An arginine on a loop of the tRNA-binding domain-containing protein from Chloropicon primus offers a binder both a positive charge and a long stem to pack against. It belongs to the site approached here by an antibody Fv. All the structures and outcomes that follow are computed predictions, and none has been measured.

Target sequence: MSGGEAKHTIDAEGLPYAPEKLERKKDVSWKDFSGVDLRAGRILRVEDFPQMRKPSYKLEVDFGPVVGKLWTSAQVTNYSKEELLGRMVVGTINLGKKKLPTGFISEFLVMGALNPDGTVKLLQLPGDTLEGSCVM

Starting Fv: VH: QVQLVETGGGLVQPGGSLRLSCEASEINSGSYNMTWVRQAPGKGLEWVSLINFFGGIKLSDSLKGRFTVSRDNSKNTMNLEMNSLRAGDTAVYYCARRLVFESYRWDVWGQGTTVTVSS VL: AIQLTQSPSSLSASVGDRVTITCQATHDIYYEFNWYQQKPGKAPKLLIYDTVNLQTGVPSRFSGSGFGTTFTFTISSLQPEDIATYFCHQADSKSKIFGPGTKVEIK

Structure prediction before any mutation:
Amino acid sequence: MSGGEAKHTIDAEGLPYAPEKLERKKDVSWKDFSGVDLRAGRILRVEDFPQMRKPSYKLEVDFGPVVGKLWTSAQVTNYSKEELLGRMVVGTINLGKKKLPTGFISEFLVMGALNPDGTVKLLQLPGDTLEGSCVM
Amino acid sequence: QVQLVETGGGLVQPGGSLRLSCEASEINSGSYNMTWVRQAPGKGLEWVSLINFFGGIKLSDSLKGRFTVSRDNSKNTMNLEMNSLRAGDTAVYYCARRLVFESYRWDVWGQGTTVTVSS
Amino acid sequence: AIQLTQSPSSLSASVGDRVTITCQATHDIYYEFNWYQQKPGKAPKLLIYDTVNLQTGVPSRFSGSGFGTTFTFTISSLQPEDIATYFCHQADSKSKIFGPGTKVEIK
């Protein structure tokens, strides 16, 4: 399988990515780490997002009754919609909202590991995880 | 507060060399994409180079072979080594930080350091 | 290669006026488009990122719009402190190109 297939870019510059050469970042404080609000959430909807240059889906994720349902766009078209629906994922919910000129508002960041082939491996939780659970 | 400070500018003759440094405070510069941008007198902004948080390096095509960019995370600095300088390299040189997520913005800039190439 | 044009190259307006600046790209660049303000002798300052988003601490009179090849920057009510040159910028991985700038003055 080659050509024509959508590929996830691993950074904005499109520079080569070699995770086996990735140097360790400097230590950060526990205070800084604890300020990131990571939650378990269940994917409720997966929609095409053809306005994006890079192949993307819109995702609606249920983060439980307190946080509610949030939307994001994500370059996870290496998954089928069937594979994504109902999946329990990890989201960072306190980075602020990002508007796109299309009118879409991205409300969180879905977490994943980047592969050198341009694909994303989503962080996934067991399906019996409670929506909105703190990830730490 | 986050600050970037450029040093190393000065007057140099054509063919000479200079080394610019960009020192960051209040952040780990190695966690960000860092860039050099220059501005000739009375002109617009011209991108020079970047180092991403993976350690990848990209230089403007017109400057390859003459300029080298590097990062020293222990000193929290990014450096630009400029060789074979020409009159056209006369500019204010700025360093800037980019966030690494999908917001591709240069949100922190230094005050710049002036390089003058003149005989 | 992508080229950016920016119009007008300069303008004069009165305090309180609405000011509009337009950038054009030769190729579709979608929405990865920023606007910077540069006052004389100072470094550029980010105002708008990804076409429509206001940087933290930037007054709400600044706004942006566009998609594809045409991008617009607006100051809804010009203030004396807005005297500056404004640059558009395509910041994606394919191009690191700045527009030539628009000088804004108060008449």
């Amino acid at each position: 399988m080659s050509g024509g297939e959508a590929k996830h870019t691993i950074d904005a510059e499109g520079l080569p990515y070699a995770p086996e050469k990735l140097e360790r970042k400097k230590d950060v404080s526990w205070k800084d780490f604890s300020g990131v609000d990571l939650r378990a959430g269940r994917i409720l909807r997966v929609e095409d997002f053809p306005q994006m240059r890079k192949p993307s889906y819109k995702l609606e994720v249920d983060f439980g009754p307190v946080v509610g349902k949030l939307w994001t766009s994500a370059q996870v078209t290496n998954y089928s919609k069937e594979e994504l629906l109902g999946r329990m994922v990890v989201g960072t919910i306190n980075l602020g909202k990002k508007k796109l000129p299309t009118g879409f508002i991205s409300e969180f960041l879905v977490m994943g590991a980047l592969n050198p082939d341009g694909t994303v491996k989503l962080l996934q939780l067991p399906g019996d995880t409670l929506e909105g659970s703190c990830v730490m | 507060q986050v600050q970037l400070v450029e040093t190393g500018g000065g007057l140099v003759q054509p063919g000479g060399s200079l080394r610019l440094s960009c020192e960051a405070s209040e952040i780990n510069s190695g966690s960000y994409n860092m860039t050099w941008v220059r501005q000739a007198p009375g002109k617009g902004l011209e991108w020079v180079s970047l180092i991403n948080f993976f350690g990848g390096i990209k230089l403007s095509d017109s400057l390859k072979g003459r300029f080298t960019v590097s990062r020293d995370n222990s000193k929290n600095t990014m450096n630009l080594e400029m060789n074979s300088l020409r009159a056209g390299d006369t500019a204010v040189y700025y360093c800037a930080r980019r966030l690494v997520f999908e917001s591709y913005r240069w949100d922190v800039w230094g005050q710049g350091t002036t390089v003058t190439v003149s005989s | 290669a992508i080229q950016l044009t920016q119009s007008p190259s300069s303008l004069s307006a009165s305090v309180g006026d609405r000011v509009t600046i337009t950038c054009q790209a030769t190729h579709d660049i979608y929405y990865e488009f920023n606007w910077y303000q540069q006052k004389p002798g100072k470094a550029p300052k980010l105002l708008i990122y990804d076409t429509v988003n206001l940087q933290t601490g930037v007054p709400s009179r600044f706004s942006g719009s566009g998609f594809g090849t045409t991008f617009t920057f607006t100051i809804s009510s010009l203030q004396p402190e807005d005297i500056a040159t404004y640059f558009c910028h395509q910041a994606d991985s394919k191009s690191k190109i700045f527009g030539p700038g628009t000088k804004v003055e108060i008449k």

The prefixes H: and L: mark the binder's heavy and light chains, and unprefixed residues are the target's. Numbering runs sequentially along each chain, not by an antibody scheme.

At the start, that arginine, Arg53, forms salt bridges with L:Glu32 and L:Asp92. The light chain also covers Lys98 through Thr102, while the heavy chain meets Glu13 and Leu15. Each variant is made from, and compared with, the best design so far, called the parent.

What happens on changing H:Ile57 to Tyr and L:Tyr30 to Gln?

Result: The variant ranks about level with the parent, which stays. In CDR-L1, glutamine keeps the tyrosine's packing against Met52 and Arg53 and hydrogen-bonds to the backbone of Gln51 and Arg53, perhaps a fair exchange for the ring. In CDR-H2, the isoleucine only grazes Leu15, and its replacement finds no lasting contact.

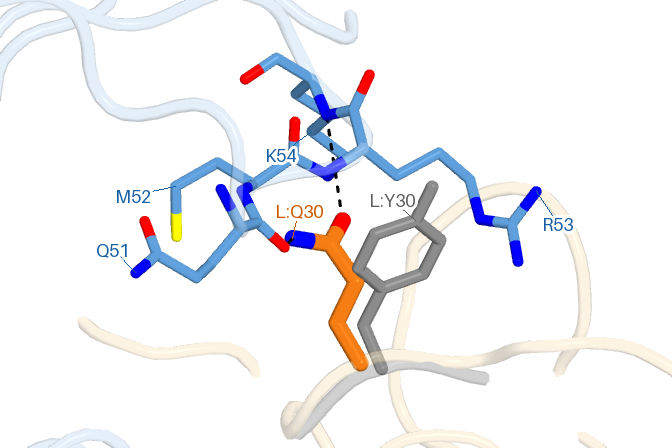
L:Tyr30 to Gln is shown beside Gln51, Met52 and Arg53, with the old side chain gray, the new one orange and target residues blue. Each close-up shows one of several predicted models, with close polar atoms joined by dashes; some don't hold up in repeat predictions, and the text doesn't count them.

How does H:Ser31 to Pro, in CDR-H1, fare?

Result: It scores far below the parent. The serine merely brushes Lys25, yet with proline the binder cannot be placed with confidence. Proline restricts the backbone and removes its amide hydrogen, so the loop's shape may be what suffers.

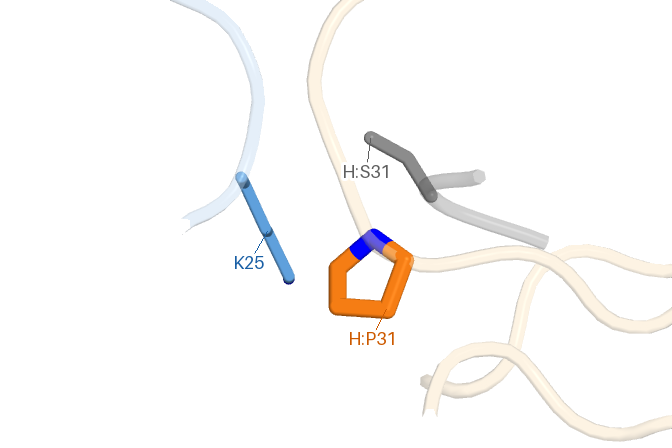
H:Ser31 to Pro appears near Lys25, with the variant laid onto the parent's pose.

What about H:Tyr104 to Phe together with L:Glu32 to Pro?

Result: By the model, this variant is far less likely to bind. In the parent, the CDR-H3 tyrosine rests against Ala12 and the CDR-L1 glutamate pairs with Arg53; the variant has no reliable pose. Replacing a charge partner with proline is a plausible cause, but the mutations are not tested apart.

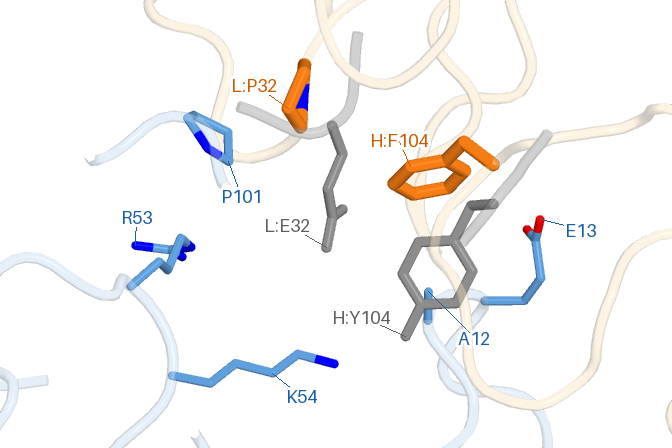
H:Tyr104 to Phe and L:Glu32 to Pro are drawn with Ala12, Glu13 and Arg53.

Where does L:Tyr31 to Asp leave the design?

Result: It ranks worse. This CDR-L1 tyrosine spans a nonpolar patch of Met52, Leu100 and Pro101, of which the short, charged aspartate reaches only Pro101. Elsewhere, H:Tyr104 gains a hydrogen bond to Lys54 and L:Lys96 a salt bridge with Glu13, apparently too little to compensate.

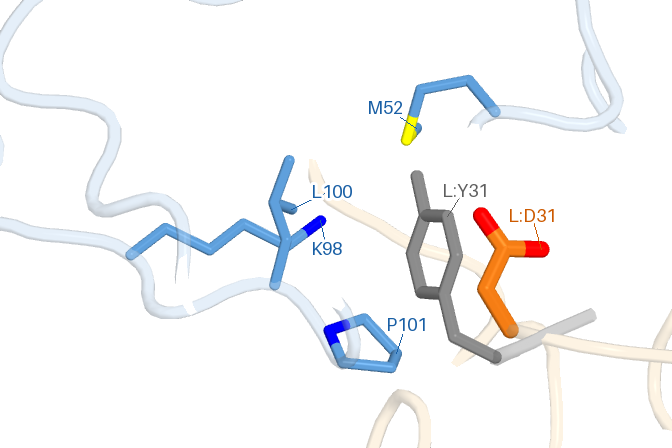
L:Tyr31 to Asp is seen among Met52, Leu100 and Pro101.

And the opposite charge, L:Tyr31 to Arg?

Result: The variant scores far below the parent. No dependable pose emerges, so the arginine's contacts are unknown. With either charge ranking below tyrosine, the patch seems to prefer a broad, uncharged ring.

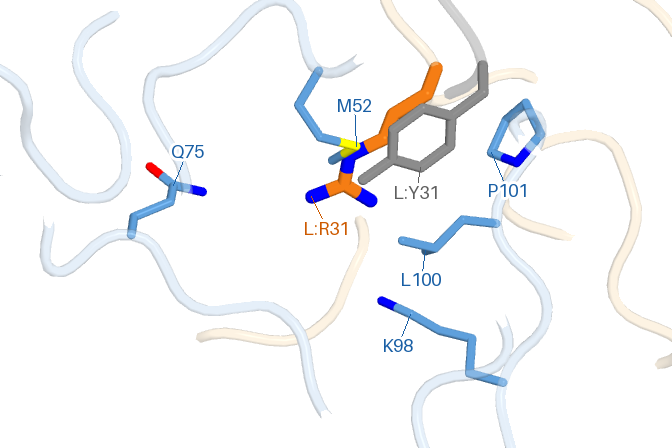
L:Tyr31 to Arg is shown with Met52, Lys98, Leu100 and Pro101.

What does L:Ser93 to Thr do in CDR-L3?

Result: The ranking hardly moves, and the parent is kept. Serine hydrogen-bonds to the Ala12 backbone and lies against Ala12 and Glu13, whereas threonine retains only the Ala12 packing. That hydrogen bond thus appears dispensable.

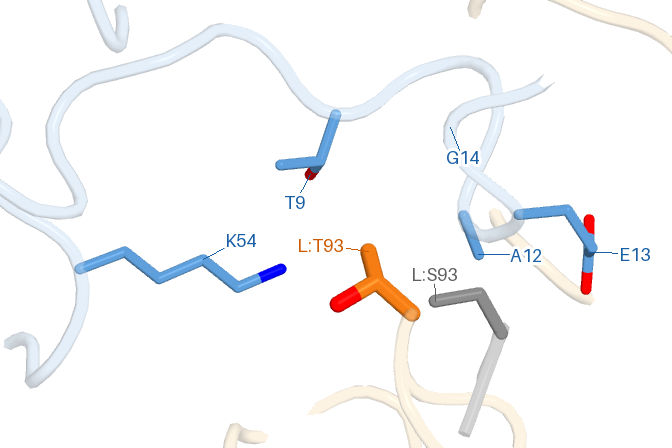
L:Ser93 to Thr sits beside Ala12, Glu13 and Gly14.

How does L:Thr51 to Asp, in CDR-L2, compare?

Result: It ranks worse than the parent. Aspartate keeps the threonine's contact with Pro101 and adds a salt bridge to Arg53. However, L:Tyr30 leaves Gln51, and L:Tyr31, while gaining a backbone hydrogen bond to Arg53, comes off Met52 and Leu100. The new polar contacts may be worth less than the lost aromatic packing.

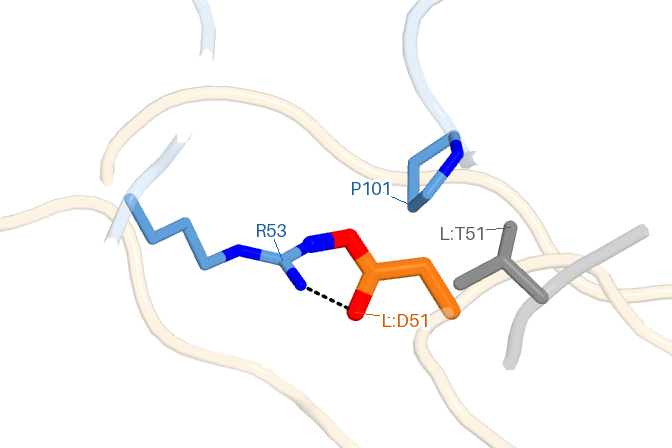
L:Thr51 to Asp is drawn with Arg53 and Pro101.

What follows from H:Asn33 to Ile, in CDR-H1?

Result: This variant scores above the parent and takes its place. Asparagine hydrogen-bonds to Glu13, while isoleucine packs against Glu13 and Gly14. Glycine leaves its backbone exposed, which may suit a nonpolar neighbour. H:Leu50 and L:Ser93 lose their packing on Glu13, but H:Phe54 settles on Leu15, and hydrogen bonds involving backbone now link H:Ile27 to Lys26 and H:Asn52 to Glu13.

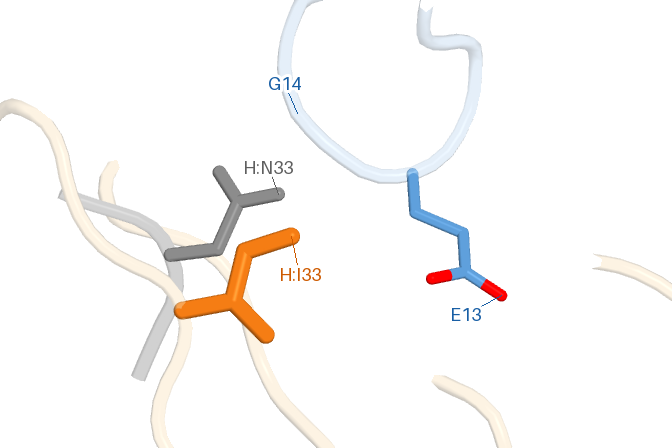
H:Asn33 to Ile appears next to Glu13 and Gly14.

With H:Ile33 in place, what is the effect of H:Leu99 to Gly?

Result: Binding becomes far less likely, by the model. Neither residue holds a contact with the target, but the CDR-H3 neighbour H:Phe101 loses its packing and backbone hydrogen bond with Asp11, and H:Ile27 lets go of Lys26. New contacts arise at Leu22 and Lys54. The leucine probably braces a loop that glycine leaves too flexible.

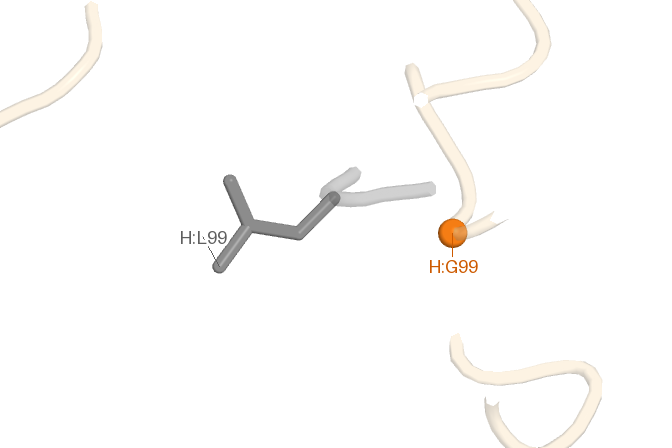
H:Leu99 to Gly is shown with no target residue near enough to draw.

How do H:Ser103 to His and L:Thr51 to Tyr work out together?

Result: The pair ranks far worse. In the parent, the CDR-H3 serine skims Lys98 and the threonine sits against Pro101; the variant's placement is uncertain. Both replacements are bulkier, so crowding is possible at either site.

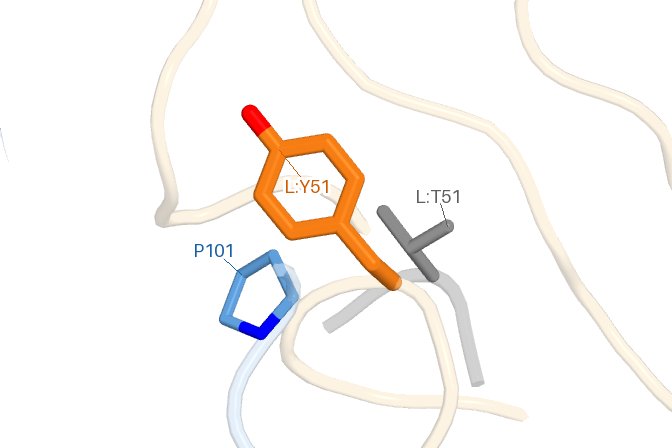
L:Thr51 to Tyr is pictured beside Pro101.

What comes of lengthening an amide side chain, L:Asn53 to Gln?

Result: The design scores far below the parent. The CDR-L2 asparagine lies against Lys99 and hydrogen-bonds to its backbone, while glutamine rests on Lys98 instead. Heavy-chain contacts rearrange too, with H:Phe54 moving from Leu15 to Tyr17 and Ala18. A backbone partner has little freedom to adjust, so the bond likely depends on the shorter reach.

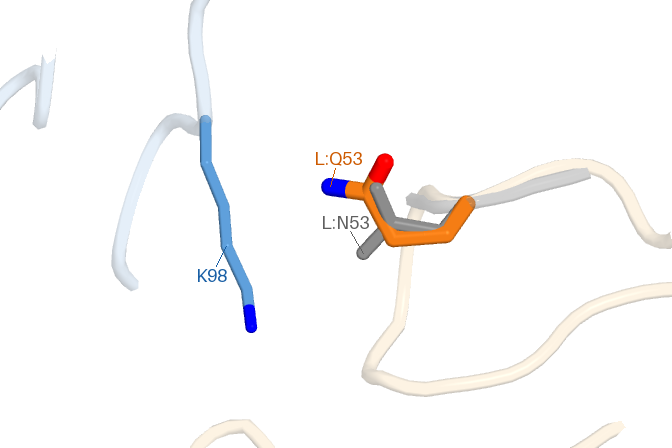
L:Asn53 to Gln is shown near Lys98, with the parent laid onto the variant's pose.

What if the mutations are H:Gly55 to Asn and L:Asp92 to Gln?

Result: The variant ranks better, and both mutations carry forward. In CDR-L3, the salt bridge to Arg53 gives way to glutamine packing against that residue. The CDR-H2 position makes no stable target contact before or after. These contacts do not explain the gain, and neither mutation can be credited alone.

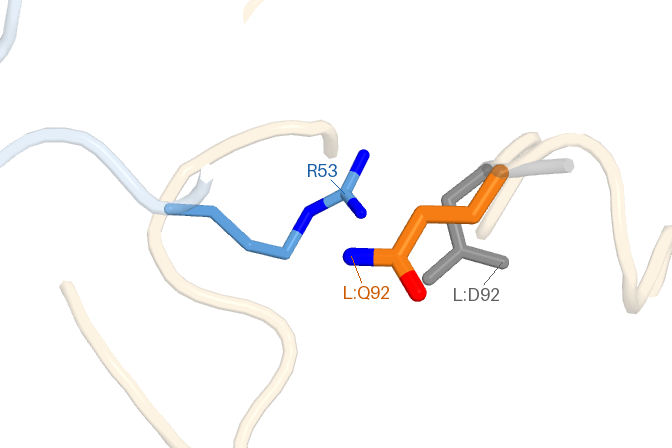
L:Asp92 to Gln is drawn alongside Arg53.

How does this parent respond to H:Leu50 to Asn plus H:Arg98 to Phe?

Result: The variant is far less likely to bind, by the model. In CDR-H2, asparagine turns packing on Glu13 into a hydrogen bond. In CDR-H3, the arginine's salt bridges with Asp11 and Glu13 vanish, and phenylalanine finds no steady partner. The pose shifts, and H:Phe54 leaves Leu15 and Glu23. Removing a positive charge from this acidic patch is the likelier cause.

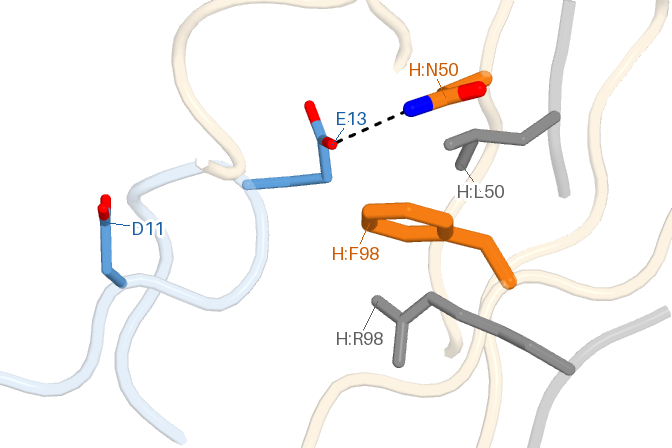
H:Arg98 to Phe and H:Leu50 to Asn appear with Asp11 and Glu13.

What about H:Arg98 to Asn combined with L:Val52 to Ala?

Result: This pair ranks far worse. Asparagine does not engage Asp11 or Glu13, and alanine gives up the CDR-L2 valine's packing on Lys99, Leu100 and Pro101. The binder shifts, losing contacts at Gly14 and Glu23 while gaining others. A need for the arginine fits both variants that remove it, although neither isolates it.

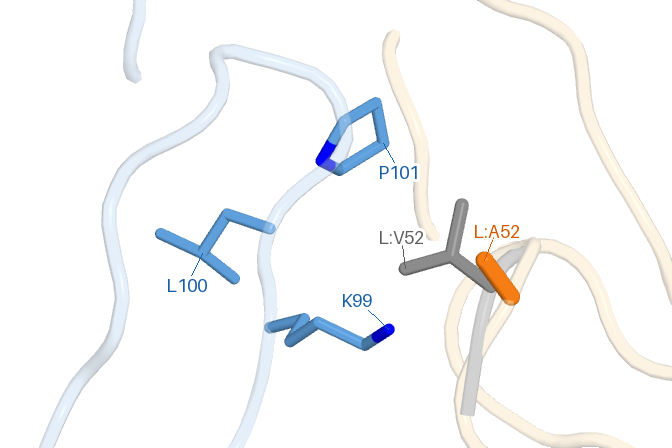
L:Val52 to Ala is seen with Lys99, Leu100 and Pro101.

Where do H:Asn52 to His and H:Phe53 to Gln, neighbours in CDR-H2, place the design?

Result: It scores below the parent. Asparagine hydrogen-bonds to the Glu13 backbone and packs against Gly14, whereas histidine only grazes that stretch. Glutamine loses the phenylalanine's faint touch on Arg24 and Lys25, and H:Phe54 slips off Leu15. The looser fit seems to outweigh new hydrogen bonds to Glu23 and Lys54 elsewhere.

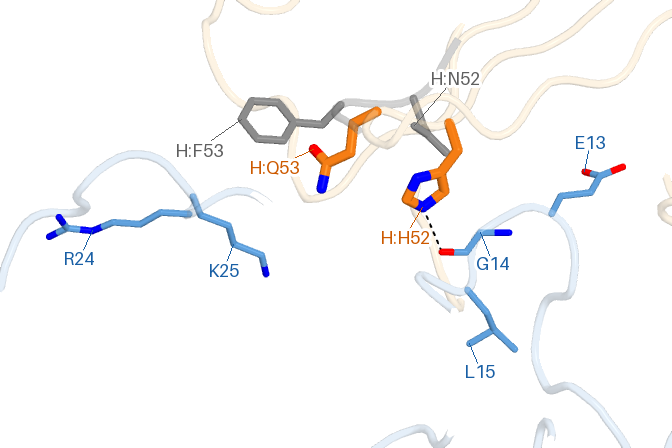
H:Asn52 to His and H:Phe53 to Gln are shown with Glu13, Gly14, Arg24 and Lys25.

What does L:Phe33 to Leu, in CDR-L1, bring?

Result: By the model, the variant is more likely to bind, and it becomes the parent. Neither side chain keeps contact with the target, but the adjacent L:Glu32 now packs against Arg53, and H:Phe53 against Lys26. The effect is presumably indirect, with the smaller residue letting the loop settle differently.

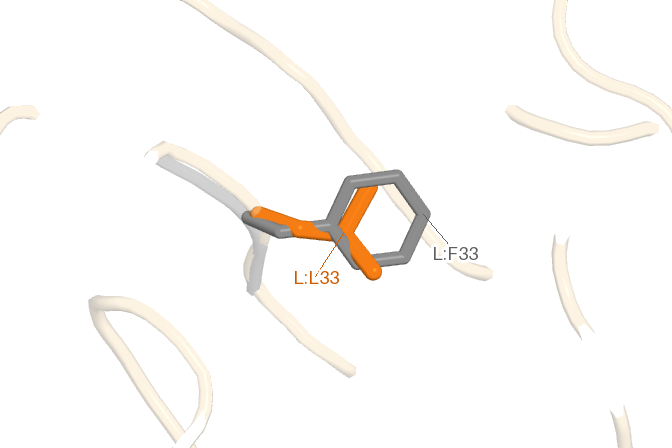
L:Phe33 to Leu is drawn alone, as no target residue lies close.

How do H:Phe53 to Ile and L:Val52 to Ile fare together?

Result: They rank worse, so the parent stands. The light-chain isoleucine touches Lys99, Leu100 and Pro101, just as valine does. The heavy-chain isoleucine meets Leu22, where the ring lies along Lys25 and Lys26. The pose shifts, bringing H:Asn28 to Lys26 but taking H:Ile33 off Gly14 and H:Phe54 off Leu15 and Pro16. A flat ring may suit the lysine stems better, though either mutation could contribute.

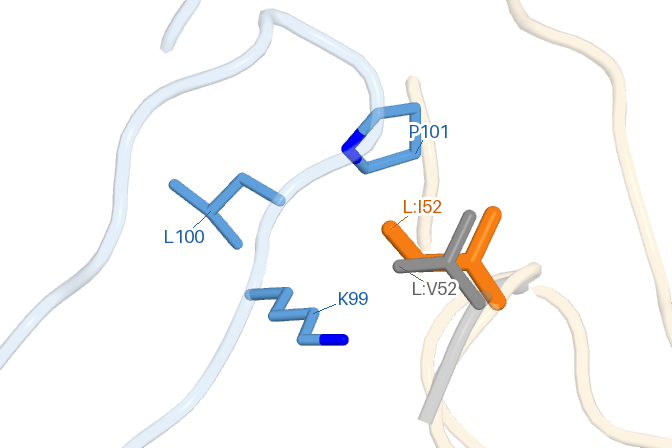
L:Val52 to Ile sits beside Lys99, Leu100 and Pro101.

The best design overall carries H:Asn33 to Ile, H:Gly55 to Asn, L:Phe33 to Leu and L:Asp92 to Gln. It ranks far better than the start, and its interface is predicted with confidence.

Final Fv: VH: QVQLVETGGGLVQPGGSLRLSCEASEINSGSYIMTWVRQAPGKGLEWVSLINFFNGIKLSDSLKGRFTVSRDNSKNTMNLEMNSLRAGDTAVYYCARRLVFESYRWDVWGQGTTVTVSS VL: AIQLTQSPSSLSASVGDRVTITCQATHDIYYELNWYQQKPGKAPKLLIYDTVNLQTGVPSRFSGSGFGTTFTFTISSLQPEDIATYFCHQAQSKSKIFGPGTKVEIK

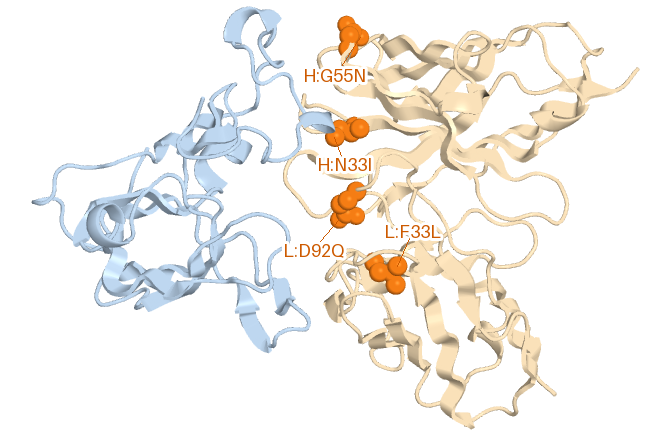
The whole final complex has the target in pale blue and the binder in pale orange, with side chains that differ from the start as orange spheres.

On the heavy chain, the predictions favor a positive H:Arg98 facing Asp11 and Glu13, a nonpolar H:Ile33 over Gly14, and a small amide, H:Asn52, at the Glu13 backbone. Aromatic rings supply the surrounding packing: H:Phe53 on Lys25 and Lys26, H:Phe54 around Leu15, Pro16 and Leu22, and H:Phe101 around Ile10 and Leu114.

On the light chain, they favor the ring of L:Tyr31 across Met52, Leu100 and Pro101, compact L:Thr51 and L:Val52 at Pro101, and the short amide of L:Asn53 at the Lys99 backbone. Acidic L:Glu32 and L:Asp50 pair with Arg53 and Lys98 respectively, while neutral L:Gln92 is acceptable beside Arg53. Behind the interface, leucine is preferred at H:99 and L:33.

The predictions argue against a charge at L:31, a longer amide at L:53, proline at H:31 and probably L:32, glycine at H:99, and an added salt bridge that comes at the expense of nonpolar packing.